Interviewer: The target is a DUF4259 domain-containing protein from Streptomyces, with this sequence: MHEEIAERVWEAVGRWVEGRREESVQILATLSETQTPSMMYGVALGIATVAKAALTKMHGSHGHACFWGIRTADGSRPEDTVPPHHLFAARFIAAYLNDDTDTTLALYDAAYRSDDPDLWPACMHTLLAATGEAVIAATPGADR

The starting nanobody, numbered sequentially along its chain, is: EVQLVESGGGLVQAGGSLRLSCVASGIGSNIFWMAWYRQPPGNERDWVATITGNLPEYADSVKGRFTVSRDNAKNTLYLQMNSLEPEDTATYYCWDALKEIWGQGTLVTVSS

Designer: Every structure and binding outcome here is computed, not measured.

Interviewer: What does L55R do in CDR2?

Designer: It is expected to enhance affinity, and becomes the incumbent. Leu55 lay against the target's Glu133; arginine keeps that contact and reaches Trp16. Its length and positive charge plausibly suit this aromatic and acidic pairing, despite the target's Arg21 nearby.

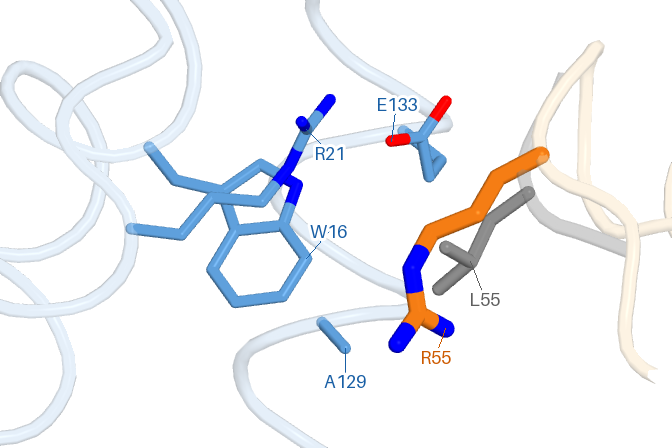
L55R beside the target's Trp16, Arg21 and Glu133, with the old side chain gray, the new one orange and target residues blue. Each close-up shows one of several predicted models, with close polar atoms joined by dashes; the discussion ignores those that don't recur across predictions.

Interviewer: How does T52I+L98N fare?

Designer: It brings a large predicted loss, with no reliable binding pose. CDR2's Thr52 touched the target's Ala130 and Glu133, while CDR3's Leu98 sat against its Leu55, Ala90 and Ile93. Polar asparagine may suit that greasy patch poorly, though either mutation could be responsible.

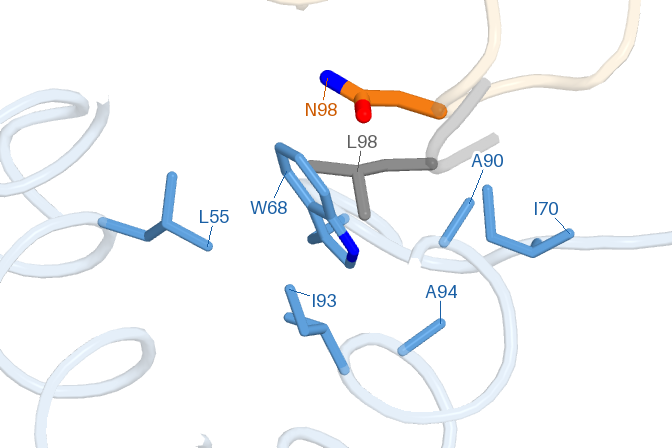
L98N near the target's Leu55, Trp68, Ala90 and Ile93.

Interviewer: And W33F+T52M, spanning CDR1 and CDR2?

Designer: The pair is predicted to boost binding and is carried forward. Phe33 keeps tryptophan's contacts with the target's Ala89 and Ala90, gives up Thr126 and Ala130, and adds His86. Met52 holds Ala130 and trades Glu133 for Thr126. The smaller ring and longer neighbor may share this surface better, but their contributions can't be separated.

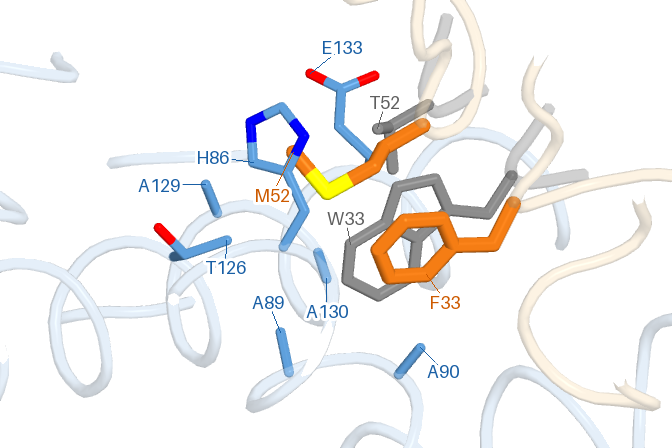
W33F+T52M with the target's His86, Ala89, Ala90, Thr126 and Ala130.

Interviewer: What comes of M52T+R55K?

Designer: Affinity is expected to fall sharply. The incumbent's Met52 covered the target's Thr126 and Ala130, and its Arg55 met Trp16 and Glu133. Both become shorter, and no dependable pose emerges. Threonine served earlier alongside Trp33, so its fit may depend on its neighbors.

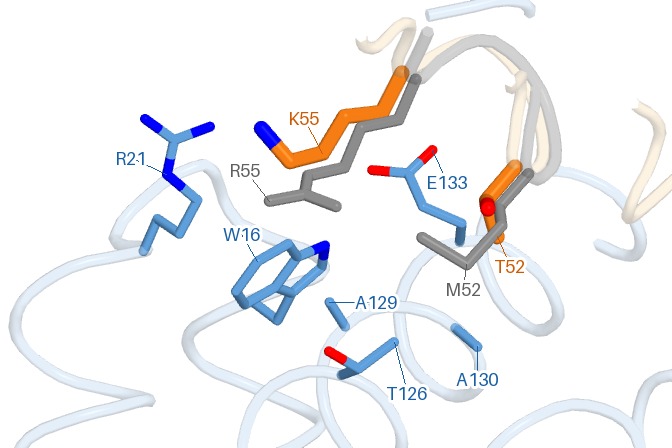
M52T+R55K near the target's Trp16, Thr126, Ala130 and Glu133.

Interviewer: Next is R55Y+L98D.

Designer: That is predicted to diminish binding greatly. Tyr55 keeps the target's Trp16 and Glu133 and adds Arg21 and Ala129. Asp98 abandons Leu55, Ala90 and Ile93 for Phe67 and Trp68, its backbone hydrogen-bonding to Arg71, and the pose shifts. A charge is probably unwelcome on the hydrophobic patch, although tyrosine may contribute.

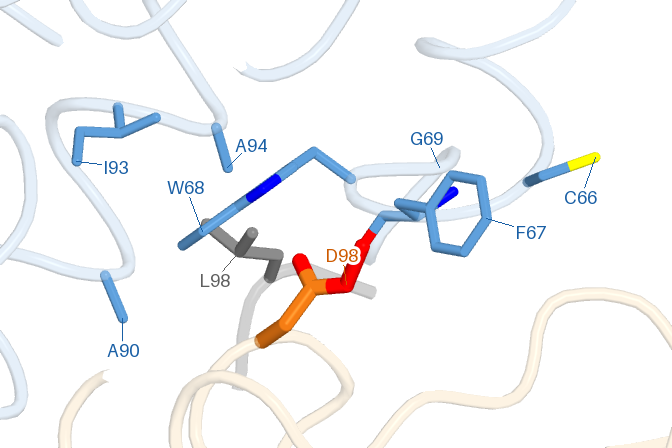
L98D with the target's Phe67, Trp68, Ala90 and Ile93.

Interviewer: What about adding just a hydroxyl, with F33Y?

Designer: The result is a predicted loss. Tyrosine retains phenylalanine's contacts with the target's His86, Ala89 and Ala90, and hydrogen-bonds to His86. However, the framework's Arg45 loses the target's Pro78, and its Trp47 loses Thr81. The new bonding may not repay that disturbance.

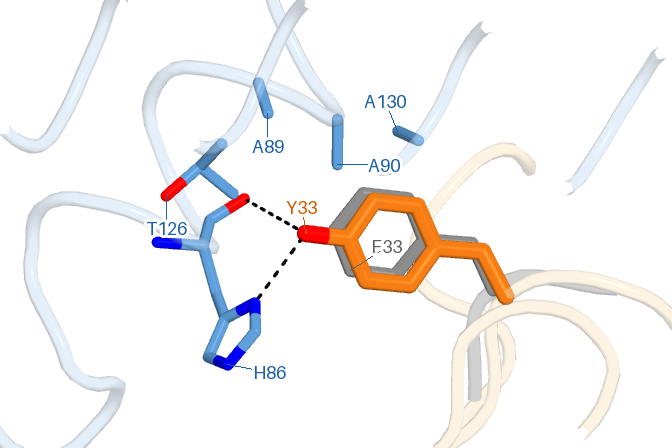
F33Y beside the target's His86, Ala89 and Ala90.

Interviewer: And the same exchange next door, F32Y?

Designer: It is expected to reduce affinity. Phe32 nestled among the target's Leu55, Met58, Glu133, Ala134 and Ala137. Tyrosine hydrogen-bonds to the backbone of Ala130 but leaves Met58 and Ala137, suggesting that satisfying the hydroxyl costs useful nonpolar packing.

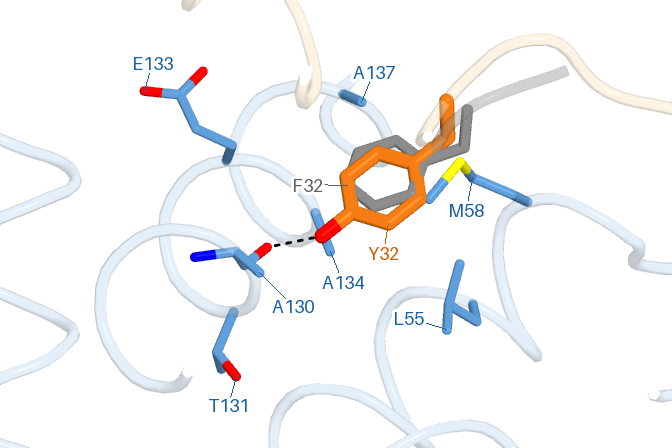
F32Y among the target's Leu55, Met58, Ala130, Ala134 and Ala137.

Interviewer: Where does G28F+E57P lead?

Designer: To a steep predicted loss, without a credible pose. CDR1's Gly28 only grazed the target's His59, while CDR2's Glu57 hydrogen-bonded to His86. Proline removes that bond and constrains the backbone, and phenylalanine adds considerable bulk; either could be the problem.

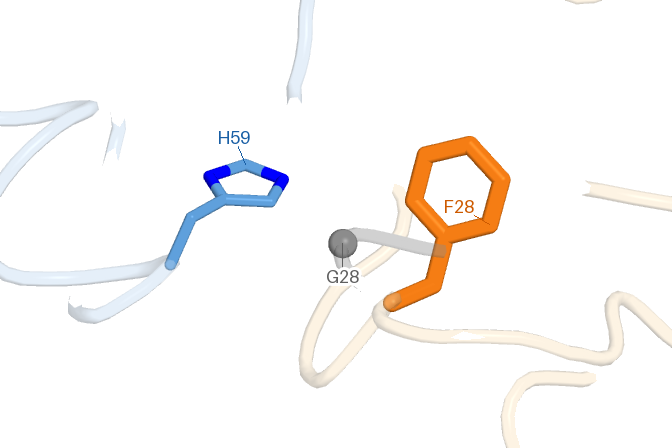
G28F near the target's His59, with the variant laid onto the earlier design's pose.

Interviewer: How about K99Y in CDR3?

Designer: Binding is predicted to diminish markedly. Lys99 merely brushed the target's His59, Phe67 and Gly69. Tyrosine settles against Trp68, but the binder's Glu100 loses the target's Ile70, and framework contacts with Pro78 and Thr81 drop away. Accommodating the ring may unsettle the surrounding fit.

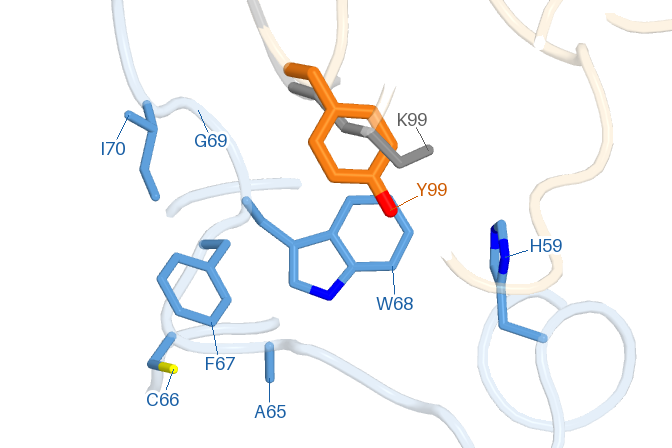
K99Y near the target's His59, Phe67, Trp68 and Gly69.

Interviewer: M52L+L98M keeps both positions hydrophobic. What happens?

Designer: It is expected to reduce affinity substantially. Leu52 retains the target's Ala130 but not Thr126. Met98 keeps Ala90 and Ile93, exchanging Leu55 for Ala94, and framework contacts with Pro78 and Thr81 are lost. Shape seems to matter beyond greasiness, at one position or both.

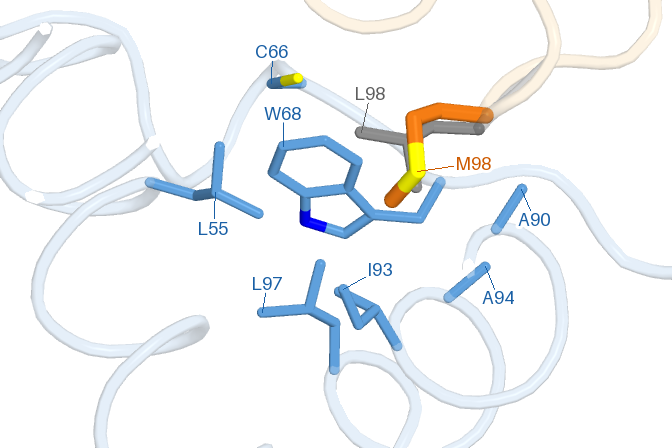
L98M among the target's Leu55, Ala90, Ile93 and Ala94.

Interviewer: Then F32I+L98F?

Designer: The predicted loss is large, and no convincing pose is found. The incumbent's Phe32 and Leu98 both leaned on the target's Leu55, from adjoining hydrophobic patches. Isoleucine may underfill the first, or phenylalanine overcrowd the second.

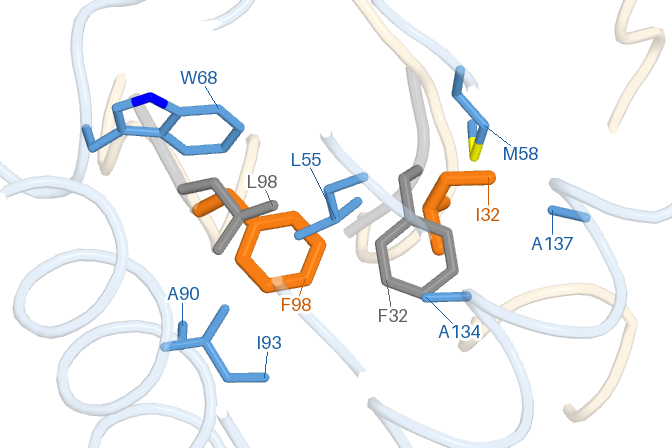
F32I+L98F with the target's Leu55, Met58, Ile93 and Ala134.

Interviewer: What is the call on F32L+K99G?

Designer: It is predicted to diminish binding severely, leaving no trustworthy pose. Leucine may not match the flat ring's coverage of the target's Met58, Ala134 and Ala137. Lys99 made little contact, but glycine could loosen CDR3, so the cause stays open.

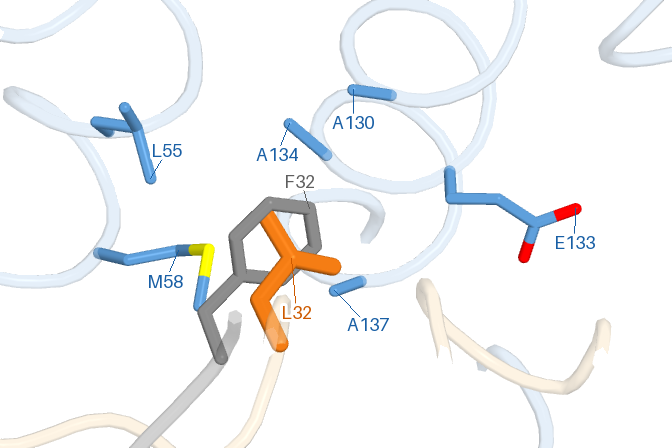
F32L near the target's Leu55, Met58, Ala134 and Ala137.

Interviewer: How does N30I+A97L do, in CDR1 and CDR3?

Designer: It gives a predicted gain and becomes the incumbent. Ile30 replaces asparagine's hydrogen bond to the target's Met58 backbone with packing against Met58, while keeping His59. Ala97 scarcely reached the target's Ala90; leucine rests on both Ala90 and His86. The framework's Arg45 also gains a hydrogen bond to the target's Arg77 backbone. Added nonpolar contact probably helps, though neither mutation is isolated.

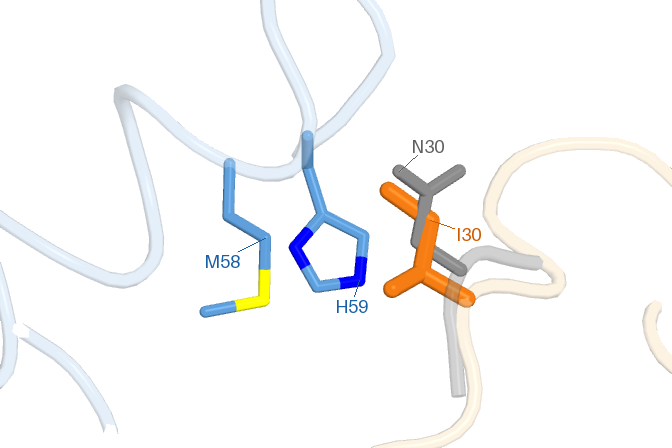
N30I beside the target's Met58 and His59.

Interviewer: What does G28D change?

Designer: Predicted affinity is essentially unchanged, so the incumbent stays. Glycine skimmed the target's His59 and His62, whereas aspartate packs and hydrogen-bonds with His59. At this apparently peripheral site, the bond may simply replace one with water.

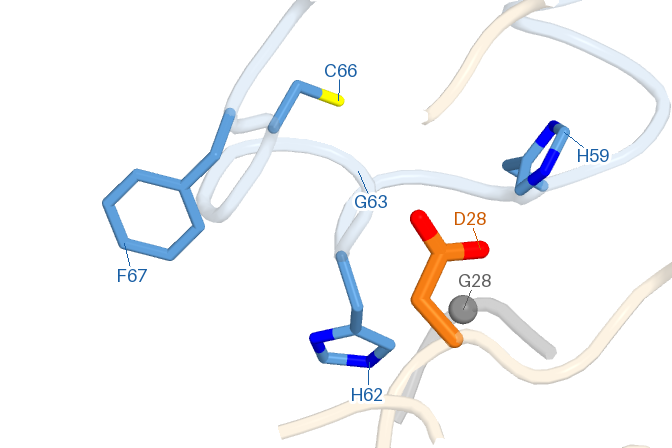
G28D near the target's His59 and His62.

Interviewer: And R55K+L98Y?

Designer: That is expected to reduce affinity. Lys55 still touches the target's Trp16, Arg21 and Glu133, but lacks the salt bridge to Glu133 that arginine makes in this incumbent. Tyr98 keeps Leu55, Trp68, Ala90 and Ile93, yet loses leucine's backbone hydrogen bond with Gly69. Either missing interaction could matter.

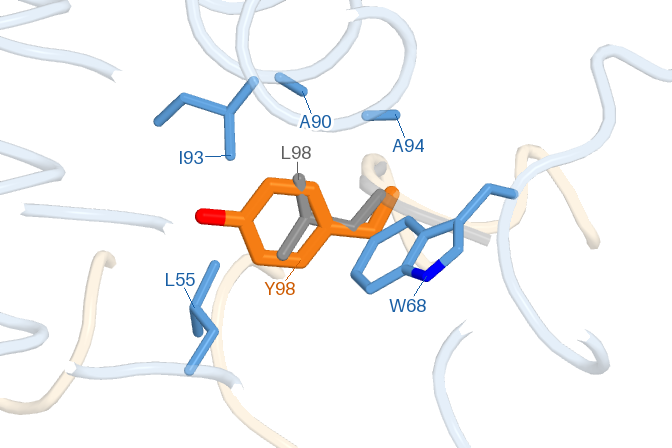
L98Y among the target's Leu55, Trp68, Ala90 and Ile93.

Interviewer: What follows from E57T+K99R?

Designer: Binding is predicted to stay about level, and the pair is not kept. Thr57 touches the target's His86 without glutamate's hydrogen bond. Arg99 hydrogen-bonds to His59, where Lys99 had a backbone bond to Arg71. These polar contacts may be dispensable, or the changes may cancel.

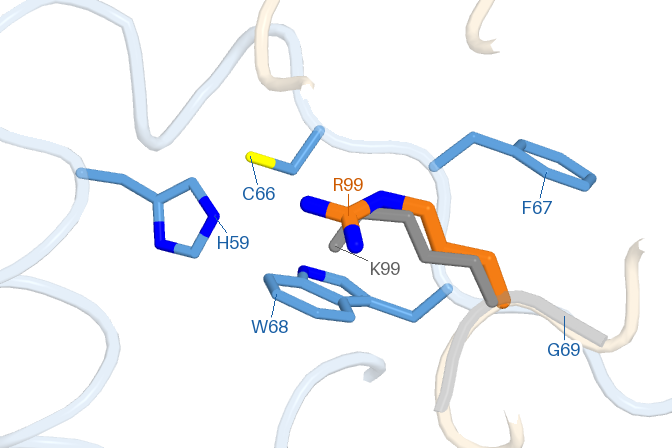
K99R near the target's His59, Phe67 and Gly69.

Interviewer: How does G28T+R55K compare?

Designer: There is no clear predicted gain or loss, so the incumbent stands. Thr28 adds packing against the target's His62 and Cys66. Lys55 keeps Trp16 and Glu133, without the salt bridge or the close approach to Arg21. Lysine can therefore be tolerated, which points toward its partners in the earlier losses, unless threonine compensates here.

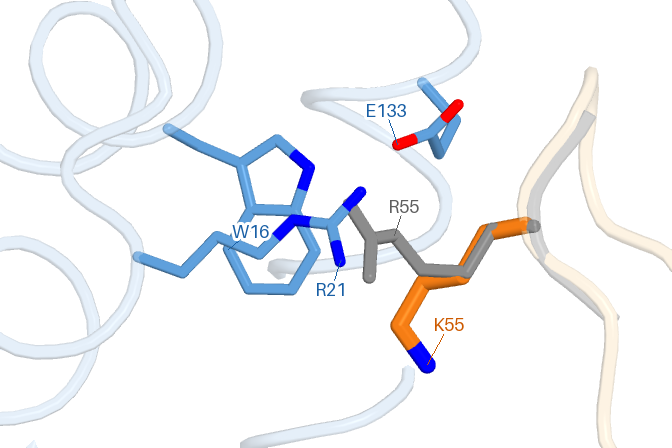
R55K beside the target's Trp16, Arg21 and Glu133.

Interviewer: And F33W+R55N?

Designer: The pair is predicted to diminish binding. Trp33 keeps the target's Ala89, Ala90 and Ala130, swapping His86 for Thr126. Asn55 touches only Glu133, losing Trp16, Arg21 and the salt bridge. Its short reach is a plausible cause, as is the bulkier ring beside the binder's Met52.

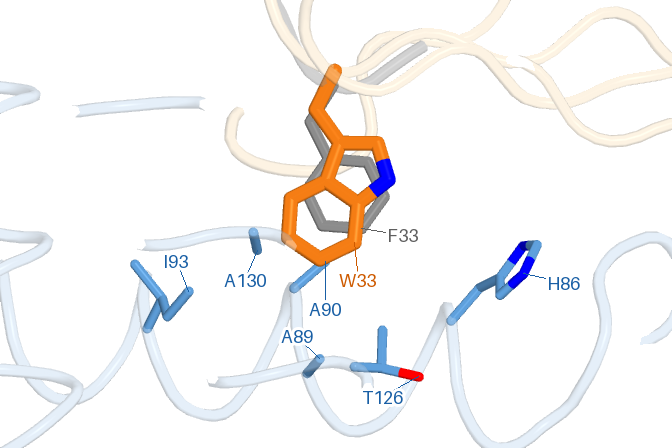
F33W with the target's His86, Ala89, Ala90, Thr126 and Ala130.

Interviewer: Which candidate is best overall?

Designer: The one carrying N30I+W33F+T52M+L55R+A97L, with a confidently modelled interface and a large predicted gain over the start: EVQLVESGGGLVQAGGSLRLSCVASGIGSIIFFMAWYRQPPGNERDWVATIMGNRPEYADSVKGRFTVSRDNAKNTLYLQMNSLEPEDTATYYCWDLLKEIWGQGTLVTVSS

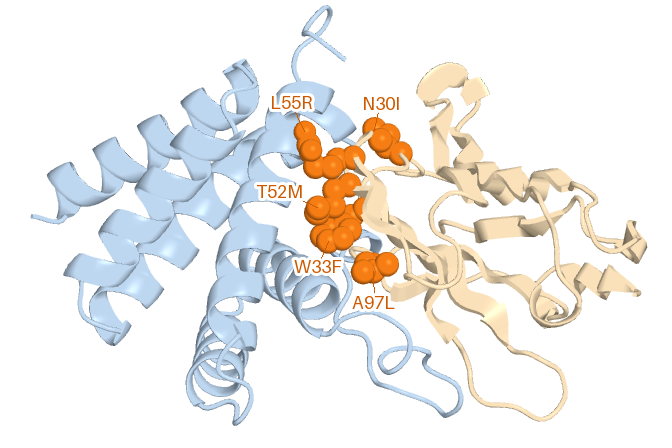
The whole final complex, with the target pale blue, the binder pale orange and side chains that differ from the start as orange spheres.

Interviewer: What does this target want from a binder?

Designer: The predictions favor closely fitted nonpolar side chains on its helices. They prefer phenylalanine at binder position 32, against the target's Leu55, Met58 and Ala134, and at 33, over His86, Ala89 and Ala90. Leucine is favored at 98, against Leu55, Ala90 and Ile93, though its replacements always came with another mutation. The binder's Ile30, Met52 and Leu97 extend this packing, each having arrived in a pair.

At binder position 55, they favor a long, positive side chain reaching the target's Trp16 and Glu133. The framework's Arg45 and Trp47 hold the target's loop around Pro78 and Thr81, and several predicted losses coincide with that grip slipping. Binder positions 28 and 57 appear to accept small polar residues.

The predictions argue against tyrosine at binder positions 32, 33 and 99 and, less directly, against aliphatic replacements at 32 or polar ones at 98. An extra hydrogen bond is not expected to pay if the surrounding packing suffers.